# Fitting a minibinder to a helical face of an SRPBCC family protein

This site poses a problem of mixed chemistry. A helical stretch of the target displays aromatic and aliphatic side chains among lysines and arginines, so a binder has to cover a greasy surface while accommodating the charges around it. The target is an SRPBCC family protein from Pseudalkalibacillus caeni, possibly just one domain of it, and the binder is a 93-residue minibinder.

Target sequence: MERLRFTTSTPINAAVENTFDWVSNDRLKKLWMEGLVDITYNGTNGSLQEQHFIYKVKEGRTIQEYTGKYLSIEKYSLIAFRLSDSKKVMDMYYQFEPLSEQTTMVHTEIDIEFSDELTKFVGYSMKWFTKRSLLRNIQNLKQCIETGNTYPV

Starting binder: EFEMDEEVLRRLLRILEEVSEEIDDDENDEIDDHDTDHDDDDDDDDEIFFLLILRKFRERAREAGVNSDQVNYVLRIVYRFLDDFREERRQRQ

A model of the two together, with the target as the first chain:
């Protein structure tokens, strides 16, 4: 097994534009991505696809930093970005398929490549937890959108 | 400054992969989409599968003649990550 790959498809009762905005907006993203504490940009000018950013993610009792960059942004269709640290590279894909005017299918994929064999061993041993975390995030997204429960002030 | 023997680590990784694939086939085709939103049983099920994988891994590593100190070394690292997961679960409301 060379890389960990997980995919899921989740219908969300919202128009594709609204669903896409919840994934692309940093303030909204913090409401559904578990553990995401902060997103900061390095201040470079240029297109969004050229910008690098840092995710700070609470994992257990510690805060981990991931260097990020966008791989692709196609408005209302696809958001893909990469998060990496010294141990792994994680590619995240969100594909948006309108099912109706008020329903969107979100196809989510995460691909993880590990930097060394020990890290790979740990990653494989934890693979069900990784899959569950992905599923929990997409379910949080669905609930946030469909209930309007939490909006940043 | 303990360093794991790279060849032993590759053997252990292969054993883990074999155990994981066996359980994946047995676990019934992955639950890849569903509307189960806040099912604490799913977290418990993932931990049960995790512990089952490690039990089978330990047995097969022993059968393969891998030194128990090296097996225990990788397992201690993995259990530290499990502790982090358990702490996160306790903090969720």

All structures and effects here come from computational prediction, not measurement, and real binding may differ.

In the starting model, binder helices 1, 3 and 4 surround the target's L118, F121, V122, Y124, M126, W128 and F129. Acidic binder residues meet the target's K127, R132, R136 and R61. Each candidate carries one substitution and is compared with the baseline, meaning the best design so far.

## E to K at position 47

This substitution is expected to hurt. E47, in binder helix 3, lies against the target's F129, whereas K47 finds no lasting partner. Binder F49 picks up the target's W128, but binder R89 ends up near the like-charged R136. The target is already positive here, so reversing an acid's charge plausibly adds repulsion on top of the lost contact.

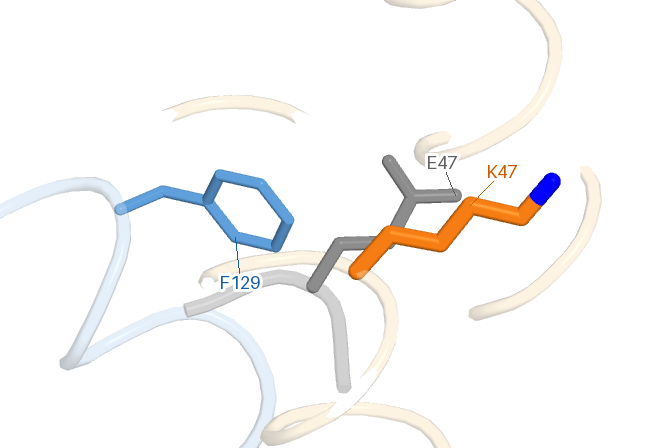
E to K at position 47 beside target F129, with the old side chain in gray, the new one in orange and target residues in blue. Dashes in these pictures mark polar contacts in a single prediction; a bond that most other predictions lack is treated as absent in the text.

## V to K at position 74

Predicted affinity decreases sharply. V74, in helix 4, rests on the target's F121, and with lysine there the complex cannot be modelled with confidence. That leaves no new contacts to interpret, but the likely trouble is a long, charged side chain in a spot suited to a compact hydrophobic one.

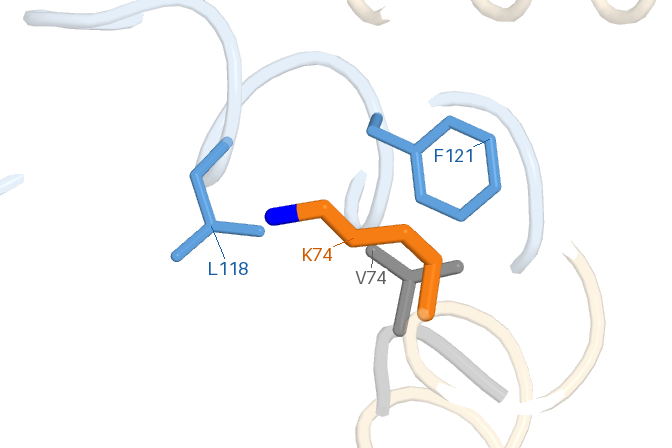
V to K at position 74, shown with target L118 and F121.

## V to S at position 78

The candidate is predicted to bind about as well as the baseline. V78, one turn further along helix 4, sits against the target's F121, V122 and S125, which serine only grazes. Binder F49 gains contact with the target's W128 and may compensate for the looser fit. The baseline keeps its valine.

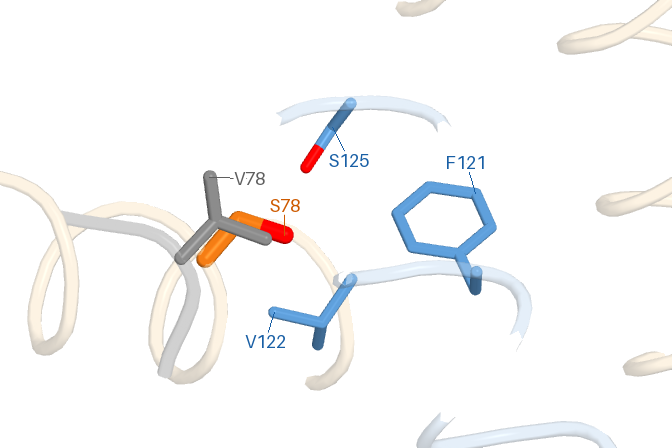
V to S at position 78, shown with target F121, V122 and S125.

## D to E at position 42

No real change in predicted affinity follows. D42, in helix 2, lies along the target's R132 and forms a salt bridge with it. Glutamate fits less closely but keeps the bridge, probably because a flexible arginine can reach either length of acid.

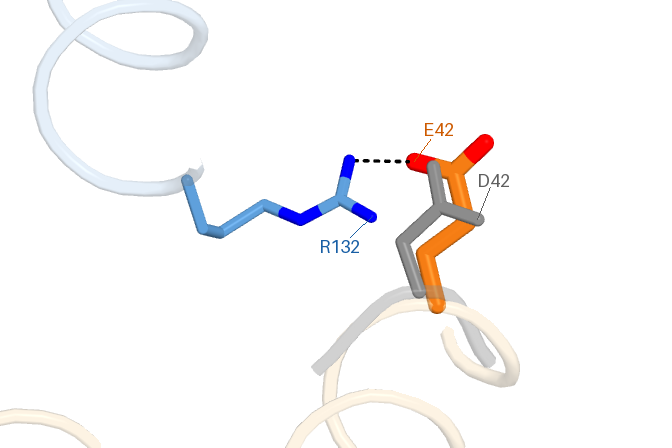
D to E at position 42, shown with target R132.

## F to Y at position 85

This candidate is a better predicted binder. F85, in helix 4, leans on the target's F129, and Y85 does the same. Tyrosine preserves the aromatic pairing and adds a hydroxyl that might suit a partly exposed position, but no new hydrogen bond to the target appears, so the contacts do not explain the gain. Y85 joins the baseline.

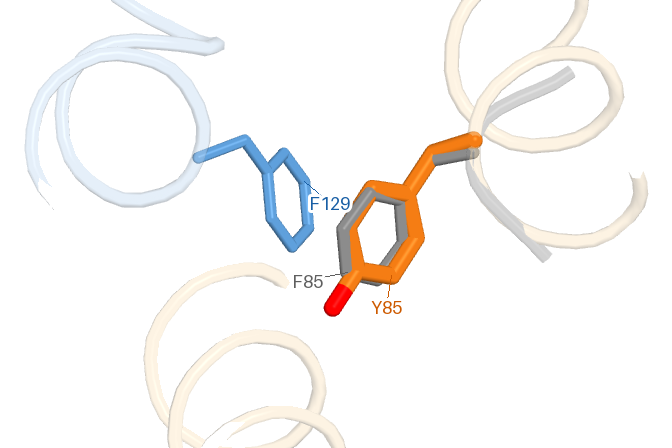
F to Y at position 85, shown with target F129.

## D to T at position 43

Predicted binding is essentially unchanged. In the current baseline, the binder's loop residue D43 forms a salt bridge with the target's R136, while threonine makes no consistent contact. An exposed ion pair competes with water, which may be why this one is dispensable.

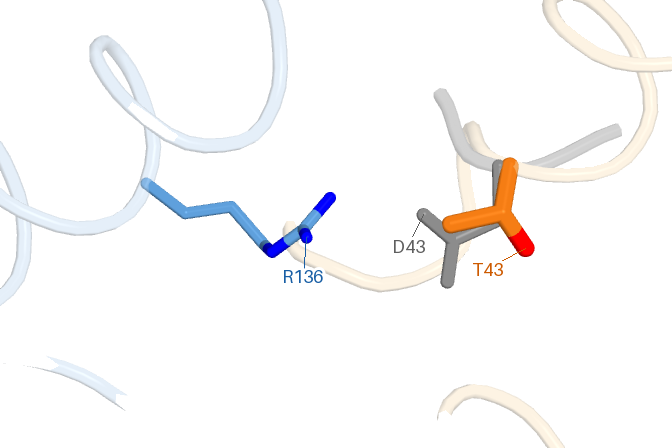
D to T at position 43, shown with target R136.

## V to N at position 78

The result is a poorer predicted binder. Asparagine still touches the target's F121 and makes a hydrogen bond to S125, but it gives up valine's contact with V122. Binder I23 also reaches the target's W128. The new bond apparently does not repay the cost of placing a polar amide in largely hydrophobic surroundings.

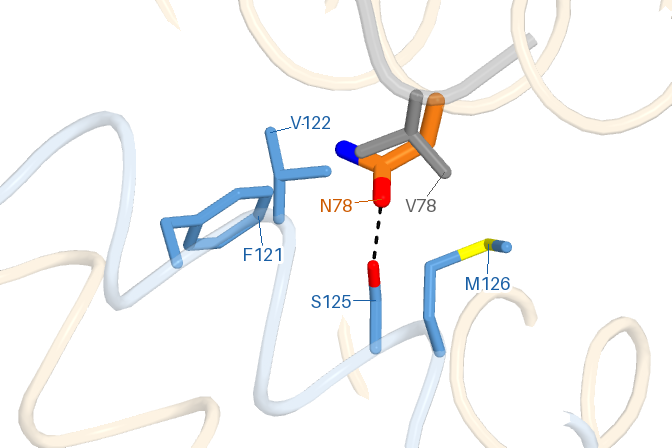
V to N at position 78, shown with target F121, V122, S125 and M126.

## I to L at position 31

This swap is expected to neither help nor hurt. Position 31 is in a binder loop, and neither side chain keeps any hold on the target, so exchanging these isomers gives the interface little to respond to.

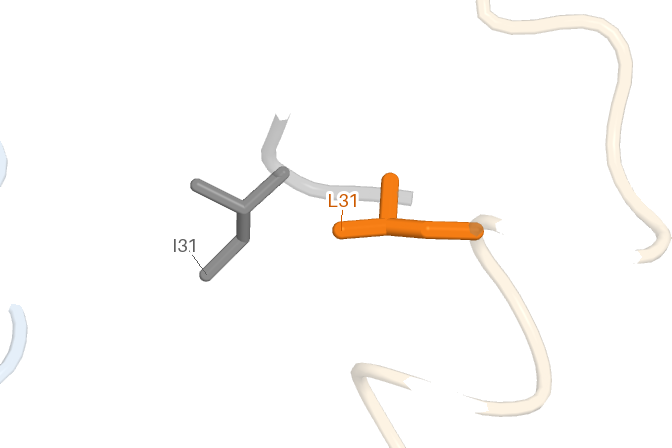
I to L at position 31, with the old binder overlaid on the new pose and no target residue near enough to draw.

## E to G at position 88

Predicted affinity holds steady. E88, in helix 4, contacts the target's E59 and G60 and hydrogen-bonds to the G60 backbone, while glycine merely brushes G60. Meanwhile, binder D83 forms a salt bridge with the target's R61, and binder R92 bonds to the backbone of K58. This polar edge seems able to trade one set of partners for another.

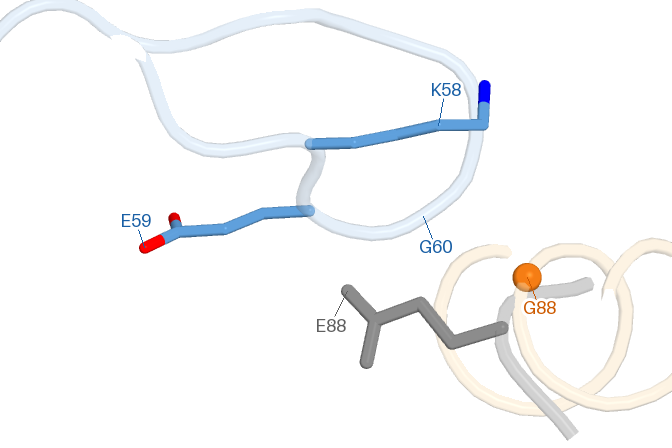
E to G at position 88, shown with target K58, E59 and G60.

## S to Q at position 20

Predicted affinity increases substantially. S20, in helix 1, makes a hydrogen bond to the target's K127. The longer glutamine instead bonds to the backbone of Y124 and lies against both K127 and W128. It probably suits this spot because it offers surface to cover those large side chains as well as a polar tip to engage the main chain.

The wider interface adjusts too. Binder R10 and D83 gain salt bridges with the target's E117 and R61, respectively, and binder I77 reaches V122. Binder D24 loses its bridge to K127, D46 leaves F129, and F50 leaves S125. The benefit may therefore extend beyond glutamine's own contacts. The baseline now carries Q20 and Y85.

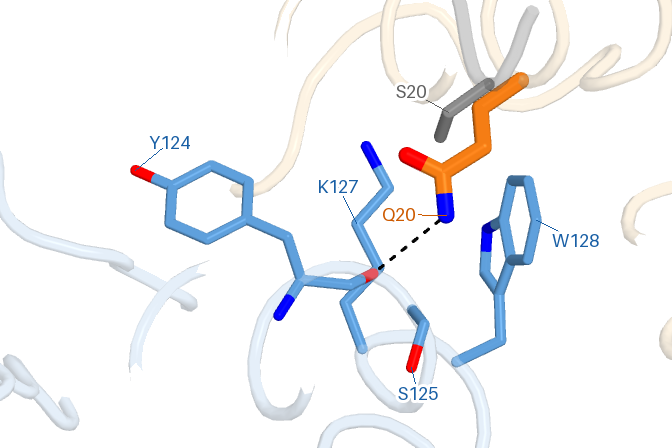
S to Q at position 20, shown with target Y124, S125, K127 and W128.

## V to S at position 78, with Q20 and Y85 present

On this baseline, the substitution is expected to hurt badly. Serine hydrogen-bonds to the target's S125 but gives up valine's snug fit against F121 and V122. Binder F50 regains S125, while binder D24 and F49 both lose the target's W128.

The same substitution was neutral in the starting design, where F49 gained W128. One reading is that polar residues weaken the packing at position 78, and the cost depends on whether the rest of the interface can compensate. Tolerance in one background does not guarantee it in another.

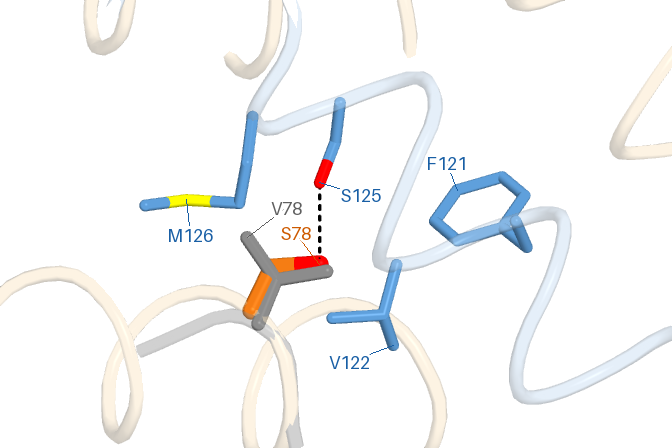
V to S at position 78 on the updated baseline, shown with target F121, V122, S125 and M126.

## D to Q at position 42

The candidate and baseline are about level in predicted affinity. By now D42 makes only glancing contact with the target's R132, and glutamine settles against it more closely. Binder D46 regains the target's F129 while F49 loses W128. With both glutamate and glutamine tolerated, position 42 appears to be permissive.

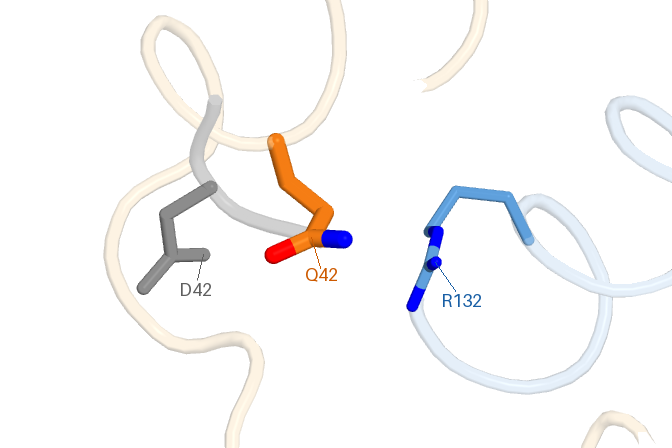
D to Q at position 42, shown with target R132.

## E to Q at position 17

Little changes in predicted binding. E17, in helix 1, lies against the target's Y124 and close to the like-charged E2. Glutamine keeps the tyrosine contact and turns the E2 encounter into a hydrogen bond, and binder D46 again picks up F129. The chemistry looks tidier, but the original repulsion may have been mild.

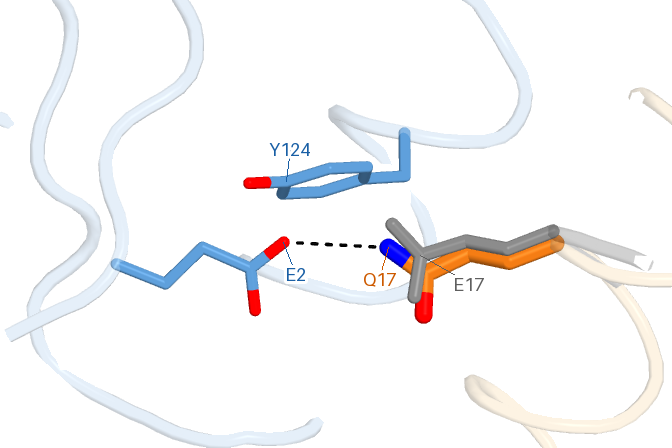
E to Q at position 17, shown with target E2 and Y124.

## E to D at position 6

The predicted effect is neutral. E6, early in helix 1, touches the target's E117, and the shorter aspartate does so too, with binder D46 once more reaching F129. The charge and the partner stay the same, so side-chain length seems unimportant here.

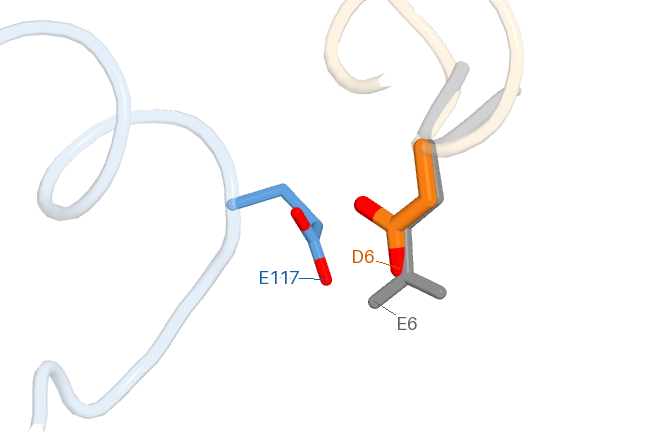
E to D at position 6, shown with target E117.

## F to A at position 81

Predicted affinity stays about where it was. F81, in helix 4, covers the target's V122 and M126, while alanine retains only M126. Among other shifts, binder R89 gains a salt bridge with the target's E34 but approaches R136, D46 reaches F129, and D83 and D84 lose R61 and G60. The contacts do not clearly explain why losing a whole ring costs so little, though binder I77 and V78 may cover V122 adequately.

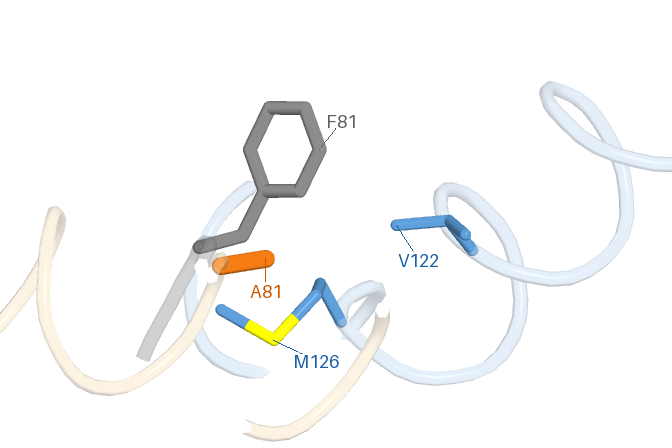
F to A at position 81, shown with target V122 and M126.

## The resulting design

The best design overall combines F to Y at position 85 with S to Q at position 20. It is a far better predicted binder than the starting design, and its interface is modelled with confidence.

Final binder: EFEMDEEVLRRLLRILEEVQEEIDDDENDEIDDHDTDHDDDDDDDDEIFFLLILRKFRERAREAGVNSDQVNYVLRIVYRFLDDYREERRQRQ

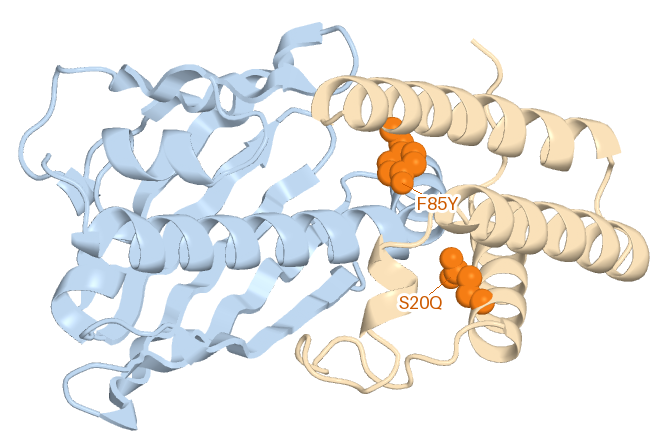
The whole final complex, with the target in pale blue, the binder in pale orange and the side chains that differ from the start as orange spheres.

## What this target wants from a binder

The predictions favor compact hydrophobic side chains at binder positions 74 and 78, facing the target's F121 and its neighbors. Binder L9, L13, L16, F50, I53, F57, I77 and L82 complete the nonpolar contact surface, although their roles were not tested by substitution. At position 20, the predictions strongly prefer glutamine to serine, with its reach across K127 and W128 to the Y124 backbone. At position 85, they prefer tyrosine to phenylalanine against F129.

The changes to avoid are lysine at 74, lysine in place of the acid at 47, and serine or asparagine at 78, even when these last two offer a hydrogen bond. Positions 6, 17, 31, 42, 43, 81 and 88 each accept the substitutions tried, one at a time, without a predicted gain. Overall, the models favor keeping the cover over F121 hydrophobic and using polar groups that also fit closely against the target, while individual charge pairs at the rim appear to matter less.